# Fitting a minibinder to a helical face of ATP synthase subunit delta

The site on ATP synthase subunit delta from Gemmatimonas aurantiaca posed a problem of mixed chemistry. Its helices displayed aliphatic and aromatic side chains among amides and charges, so a binder had to cover greasy surface without stranding polar groups away from water.

Target sequence: MAAGVQGESVARNYAEALLVLARKADDAEGWGALLRQVADAINNDVNLSRFLESPRIAAEQKSVVLSKALGDKVPHLFLRFLQQLVKNRRQMLIPAIATEYETLRDAASGIVHARVTVARETGDEEAKMIAERLSKATGKTVVPHFAVDPSILGGVVVRVGDTVMDGSLRRKLGMLRRRMGGTRA

Starting minibinder, 69 residues: SIVRDLRRIVRRYKRGGPEFKRALRDLLLRYFGDGDDEDDALLLYLSVLDDFRNMTLEEVIRKYFPDEA

Computed backbone of the complex, before any changes:
């Protein structure tokens, strides 16, 4: 159990650094998906797991195998990160690193979940527009979750975490619709 | 110098603690993290941090900063 606790602390160190690199590349979600795929391969392929874990196989051989398997399919710096893990003998922590990365990415990248209550069902195009406006207004990447409540009478209620953003966004959306309707009248 | 700053960090903060890690990362980024070198500085940080688990400060200095020892 001590190794598990120590491994989680070490895994967090690596996850923090990877997130910095991924944000510099402006692709924290993509790099997280890549890391999860590598973690899943280690967990599901006994031959790969035995190869990476074996102390009799030189780190250079493990690095060559990673380069051949991932080469052109991942960013070069991501591959360098994995090869550094092998060099430091931490490659078996990759599943734990993926878990820590996912937690840190959501917290640090400004990804927030918003409950968006609308009076009527929204189409895909309108939903995308709302998500874009919320992201611009908050300065964060907003993942909206839509619910329909006809009783709000033609408005939009947005809840982000503990904060309700009802006022200015609701007013702006309402004015846009009035202008479109008034123009045709 | 980087060695002097590193000695200060080791004296001031408990190894492996959050303050130690933050100070070490900031130090290495400050000395090596300009532009594209930031990626290399972060990879260096990881290696140095891991080695502090089982090396003395002098061993780390000798391994990573021999020209400045």
């Amino acid at each position: 159990m001590a190794a598990g606790v120590q491994g989680e602390s070490v895994a967090r160190n690596y996850a923090e650094a990877l997130l910095v690199l991924a944000r510099k590349a402006d692709d924290a979600e993509g790099w997280g998906a890549l890391l999860r795929q590598v973690a899943d391969a280690i967990n599901n392929d006994v031959n790969l797991s035995r190869f990476l874990e074996s102390p009799r196989i030189a780190a250079e051989q493990k690095s060559v195998v990673l380069s051949k398997a991932l080469g052109d399919k991942v960013p070069h710096l991501f591959l360098r990160f994995l090869q550094q893990l092998v060099k430091n003998r931490r490659q078996m922590l990759i599943p734990a690193i993926a878990t820590e990365y996912e937690t840190l990415r959501d917290a640090a990248s400004g990804i927030v979940h918003a409950r968006v209550t609308v009076a009527r069902e929204t189409g895909d195009e309108e939903a995308k527009m709302i998500a874009e406006r919320l992201s611009k207004a908050t300065g964060k990447t907003v993942v909206p979750h839509f619910a329909v409540d006809p009783s709000i009478l033609g408005g939009v209620v947005v809840r982000v975490g503990d904060t309700v953003m009802d006022g200015s966004l609701r007013r702006k959306l309402g004015m846009l619709r009035r202008r479109m309707g008034g123009t045709r009248a | 110098s980087i060695v002097r700053d590193l000695r200060r960090i080791v004296r001031r903060y408990k190894r492996g603690g959050p303050e130690f890690k933050r100070a070490l990362r900031d130090l290495l980024l400050r000395y090596f993290g300009d532009g594209d070198d930031e990626d290399d500085a972060l990879l260096l940080y990881l290696s140095v941090l891991d080695d502090f688990r089982n090396m003395t400060l002098e061993e780390v200095i000798r391994k990573y900063f021999p020209d400045e020892a």

All structures and binding effects here were computed rather than measured, so they may be mistaken. A script chose the replacements, and each mutant was built on and compared with the parent, meaning the best design up to that point.

## Helix 3 and the loop leading into it

The short version for D36Y, L43W and D50E: likely worse binding. The first replacement lay in a binder loop and the others in helix 3, and all enlarged the side chain. Neither this mutant nor the starting design could be placed reliably on the target, so no contact explained the drop.

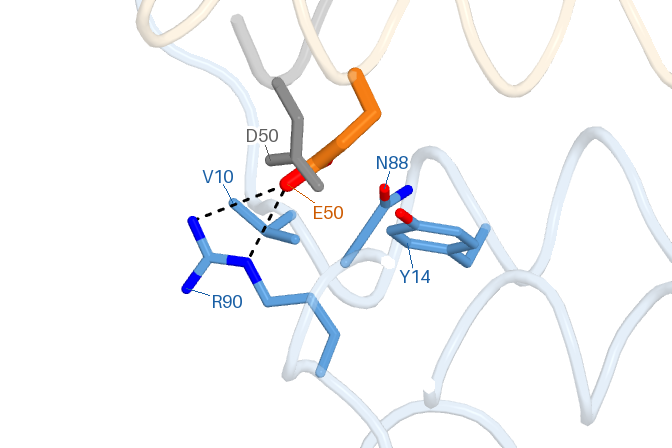
D50E near target V10, Y14, N88 and R90, with the old side chain in gray, the new one in orange and target residues in blue. In every panel, a dashed line is a polar contact in that particular model; the text follows the consensus of the predictions, so the two can differ.

Against the target, the mutant with E38V and L46S was predicted to perform on par with the parent. Helix 3 traded a charge for a hydrophobic group at one position, and a hydrophobic group for a hydroxyl at another. The binding arrangement remained uncertain, and the starting design stayed the parent.

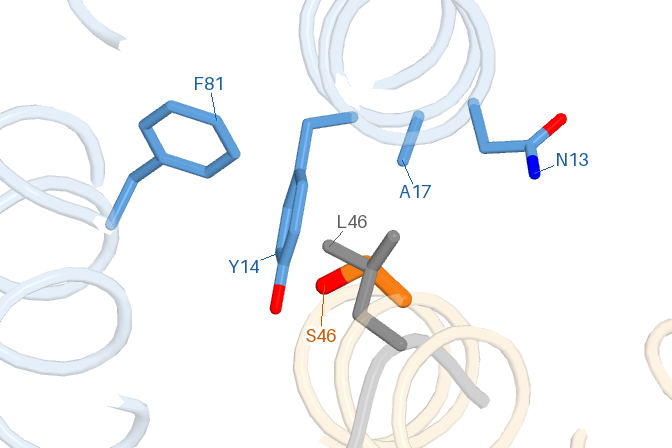
L46S with target N13, Y14, A17 and F81.

After D36M and N54T, the predicted affinity was higher. The binder now took up a credible position on the target, yet neither M36 in the loop nor T54 in helix 3 touched it consistently. Removing a carboxylate from a very acidic stretch may have eased repulsion within the binder, but the two replacements were not separated. Both were carried forward.

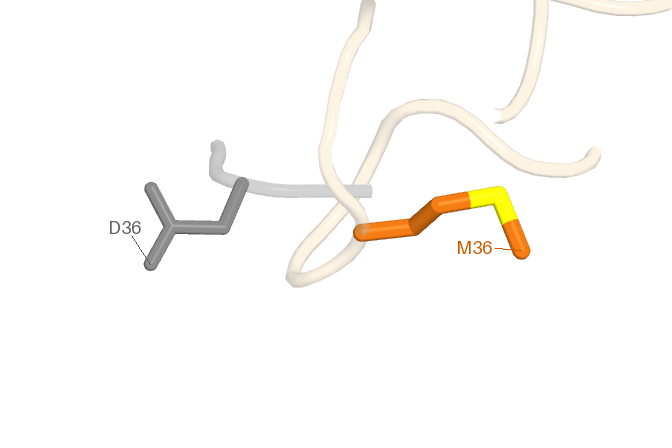
D36M, with the old binder overlaid on the new pose and no target residue near enough to draw.

## The central contact and the surrounding helices

Carrying R15I and Y64H, the binder was expected to bind like the parent, which was retained. Loop residue I15 grazed target A2, where the arginine had made no lasting contact, and position 64 in helix 4 stayed off the interface. Binder R53 also lost its packing against target V10, with no evident net cost.

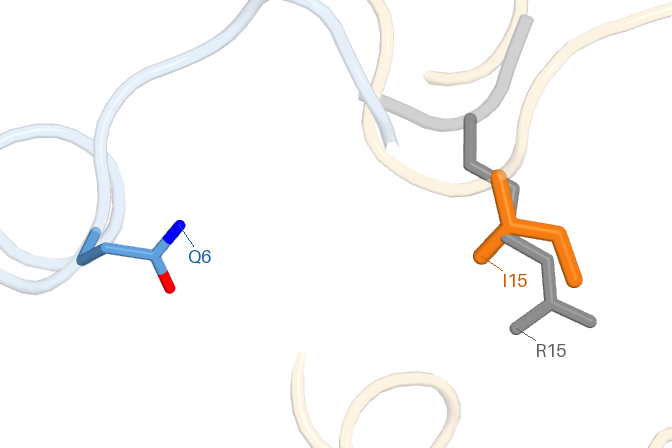
R15I beside target Q6.

L43F was worth a look, because it greatly improved predicted binding. In helix 3, the leucine had rested against target R80, F81 and Q84. The phenylalanine kept those neighbors and also reached target L21. Its broad, nonpolar ring probably filled the space between the target helices more completely, including the surface offered by the carbon portions of arginine and glutamine. Made alone, this replacement could take the credit, and the mutant became the parent.

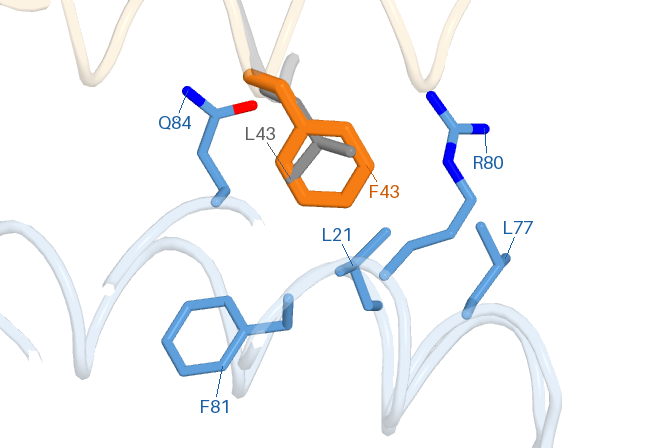
L43F among target L21, L77, R80, F81 and Q84.

For I2P, the verdict was likely no change. Neither residue engaged the target from the start of helix 1, where proline is usually easier to accommodate than in mid-helix. Elsewhere, binder R15 gained a hydrogen bond to the backbone of target M1 and contact with A3, while binder F43 reached target L77. The proline was not kept.

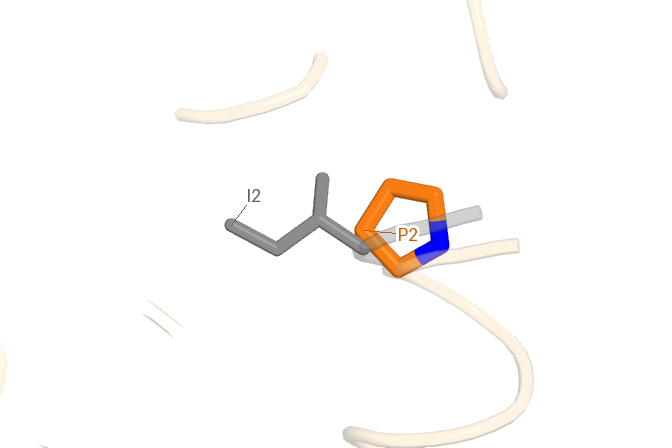
I2P, with no target residue within drawing distance.

The mutant combining R8E, K14R and Y64F performed about as well as the parent in the predictions. Unlike the lysine, loop residue R14 hydrogen bonded to the backbone of target V5 and Q6, and binder D39 gained contact with target L21. Binder positions 8 and 64 remained uninvolved. Exposed hydrogen bonds compete with water, which may explain why the new ones brought no net gain. The parent stood.

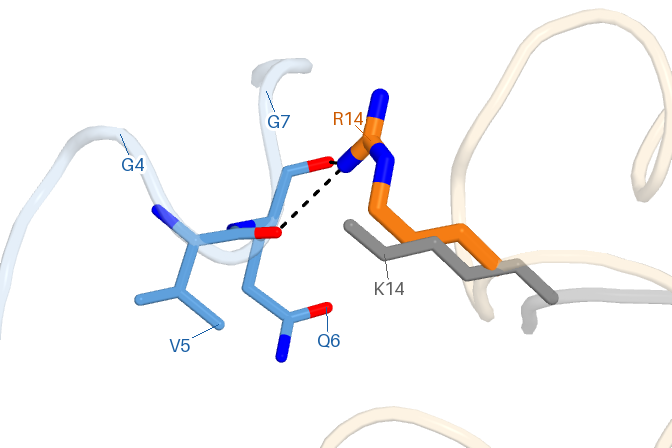
K14R alongside target G4, V5, Q6 and G7.

With L42I and F43L, the computed affinity was far lower. Binder L42 had touched target A17 and L21, whereas isoleucine kept only L21. Shrinking the neighboring ring to leucine gave up target L21 and Q84. New packing by binder D39, L46 and D50 did not compensate, and the mutant was dropped. The earlier gain from L43F suggested that losing the ring did much of the damage, though I42 may have added to it.

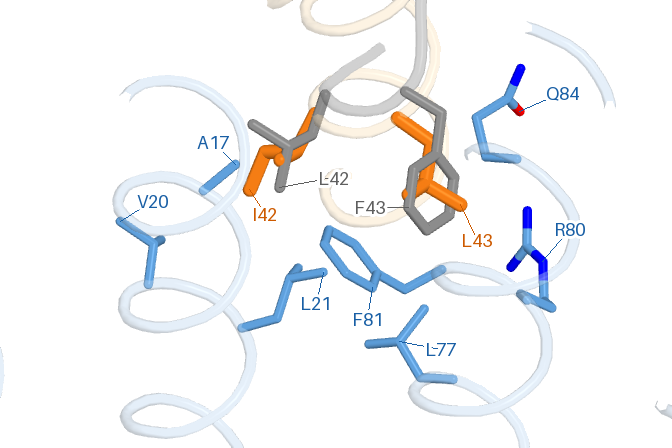
F43L and L42I facing target A17, V20, L21, L77, R80, F81 and Q84.

## Helix 2, its adjoining loop and the helix 3 face

Bearing K21N, F43Y and D50Q, the binder was predicted to bind far worse than the parent. In helix 2, K21 had hydrogen bonded to target N13 and formed a salt bridge with E16. In helix 3, D50 had done likewise with target Y14 and R90. The mutant removed both charges and added a hydroxyl to the central ring, and it no longer had a dependable placement. It was discarded, with no way to divide the blame.

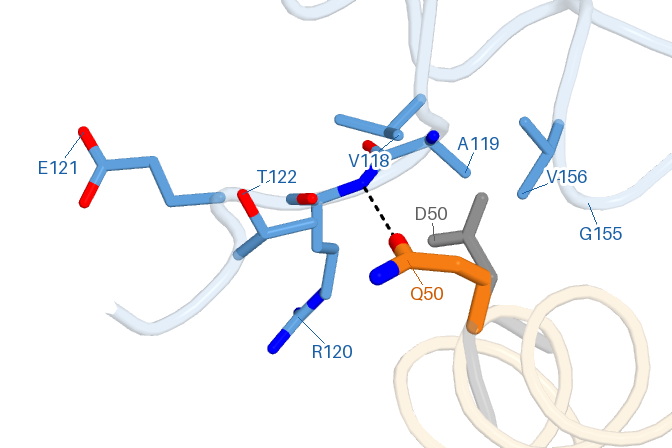
D50Q, with the old binder overlaid on the new pose and target V118, A119, R120, E121, T122, G155 and V156 drawn.

G16Y deserved attention because it impaired modelled binding. Neither residue at this loop position held a contact with the target. Binder R53 gained a hydrogen bond to target Q6 and moved clear of the positive charge of target R90, so the contacts did not explain the loss. Perhaps the loop needed backbone angles that glycine adopts more easily. The glycine stayed.

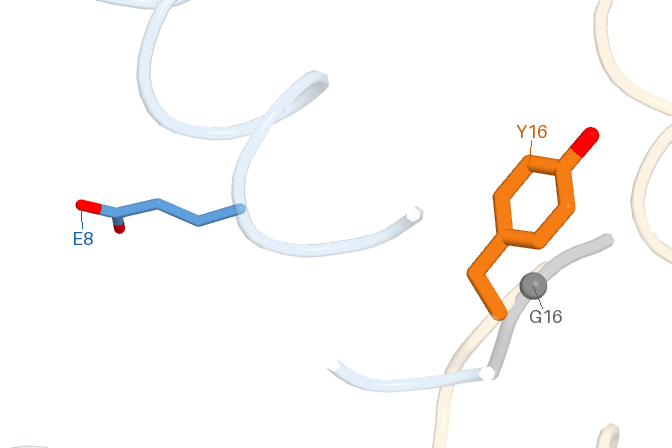
G16Y near target E8.

In brief, R25L with F43Y likely meant much worse binding. Binder R25 in helix 2 had leaned on target V20, a contact the leucine lost. Y43 kept the ring's packing partners and added hydrogen bonds to the backbone of target L77 and F81. Meanwhile, binder L46 gained contact with target N13, and binder D50 lost its hydrogen bond to target Y14. Burying a hydroxyl may have cost more than the new bonds repaid. That would fit both Y43 mutants, although neither isolated the tyrosine. The parent was kept.

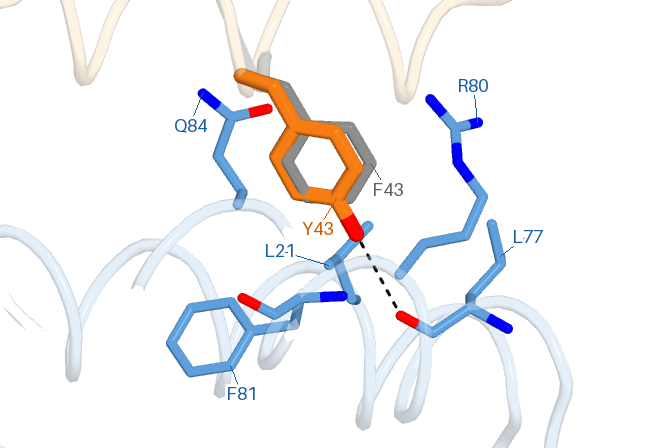
F43Y surrounded by target L21, L77, R80, F81 and Q84.

## Along helix 3 and the outlying surface

Against the target, the D26S, A41V and R53Q mutant was computed to outperform the parent, and it took over that role. Binder positions 26 and 41 made no persistent target contact before or after. Q53 preserved the arginine's packing on target V10 without holding a positive charge beside target R90, and binder D50 gained packing against target Y14. Relief of charge repulsion was a plausible reason, but the other two replacements could have contributed through the binder's own fold.

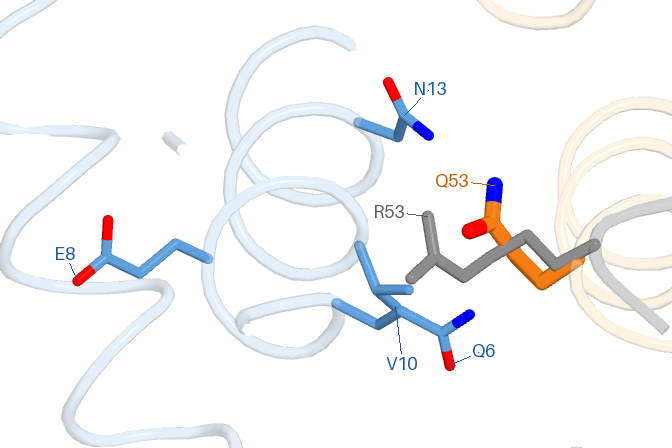
R53Q with target Q6, E8, V10 and N13.

Following D5E, D67Q and E68F, the expected affinity was about the same. Position 5 in helix 1 and positions 67 and 68 in the binder's tail stayed clear of the target, so even the new aromatic ring found no partner there. None was adopted.

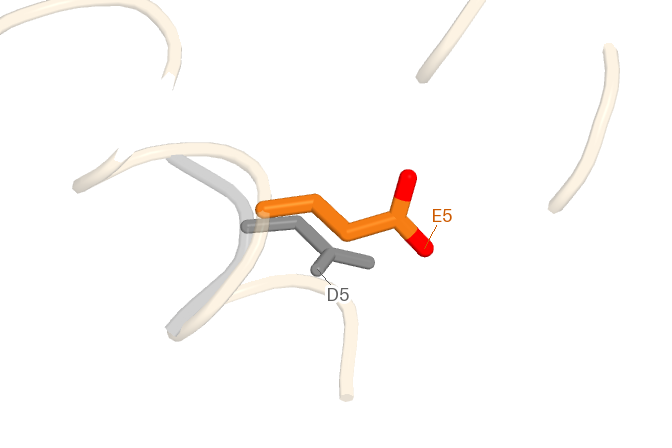
D5E, with no target residue close enough to appear.

With I2A and G17S in place, the binder was modelled to bind much like the parent. Neither the helix 1 position nor the loop position engaged the target in either form. Binder K21 picked up a salt bridge to target E8, while binder D50 lost its packing on target Y14. The parent remained unchanged.

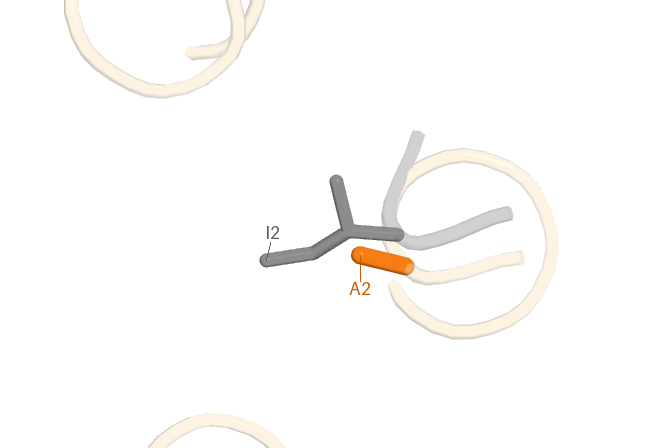
I2A, too far from the target for any of its residues to be drawn.

S47N with Q53F merited a look, because it left predicted binding essentially where it was. Binder N47 hydrogen bonded to target Q84 and N88, just as serine had. F53 kept target V10, added packing on Q6 and S9, and made a hydrogen bond to Q6 through its own backbone. Extra contact at this edge apparently counted for little, consistent with charge mattering more than size at position 53. The pair was not carried forward.

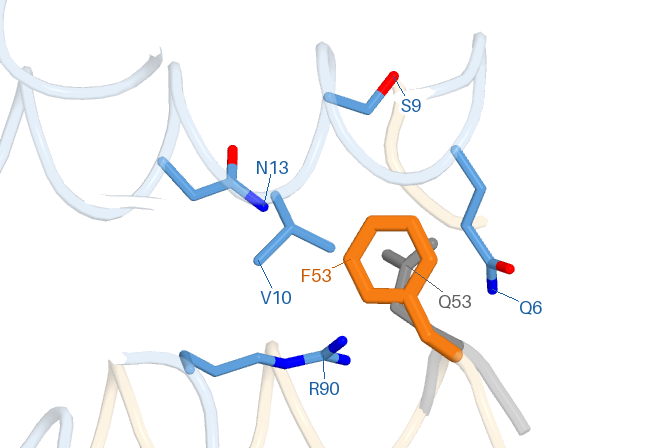
Q53F beside target Q6, S9, V10, N13 and R90.

The short answer for D37S, F43D and F65L: likely far worse binding. Binder loop residues D37 and F65 had been off the interface, whereas F43 had nestled among target L21, L77, R80, F81 and Q84. The mutant could not be placed with any certainty and was rejected. A small, charged aspartate in that largely nonpolar pocket was the likeliest cause, though it was not tested alone.

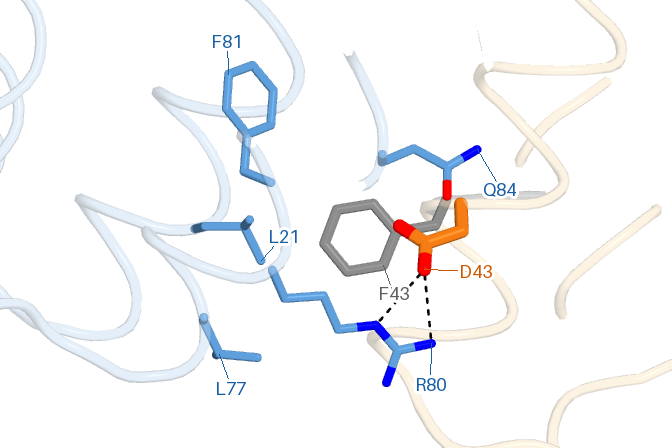
F43D with target L21, L77, R80, F81 and Q84.

## The interface as a whole

The best design overall carried D26S, D36M, A41V, L43F, R53Q and N54T. It was predicted to bind far better than the starting design, with a confidently modelled interface.

Final sequence: SIVRDLRRIVRRYKRGGPEFKRALRSLLLRYFGDGMDEDDVLFLYLSVLDDFQTMTLEEVIRKYFPDEA

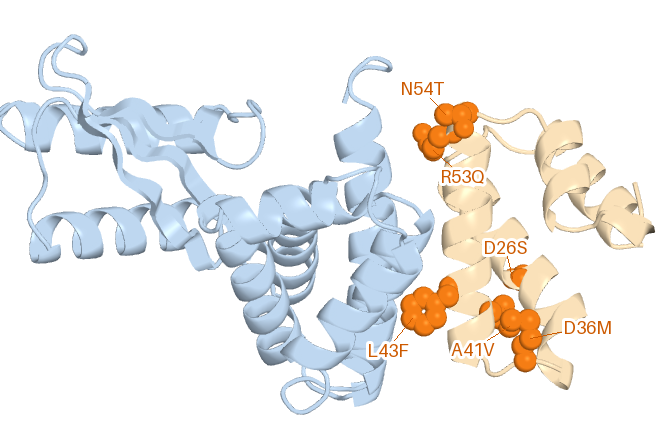
The whole final complex, with the target in pale blue, the binder in pale orange and side chains that differ from the start as orange spheres.

The predictions favored a binder that presented a hydrophobic strip along helix 3. Its center was phenylalanine at position 43, set against target L21, L77, R80, F81 and Q84. Leucines extended the strip, with L42 on target A17 and L21, L46 on target Y14 and A17, and L49 on target N13.

Around that strip, the favored design matched the target's polar groups. Binder D39, D40 and D50 paired with target K24, R80 and R90, respectively, and D50 also hydrogen bonded to target Y14. Binder K21 met target E16 and N13, while a small polar residue at position 47, serine or asparagine, served target Q84 and N88. These roles rested on modelled contacts, since none was tested by a single replacement. At position 53, an uncharged residue able to touch target V10 appeared preferable to arginine.

The predictions argued against shrinking F43 or replacing G16 with tyrosine and, less directly, against putting a hydroxyl or a negative charge at position 43. Extra contacts at the rim brought no clear benefit, and the clearest predicted gain came from fitting a nonpolar ring into the central pocket.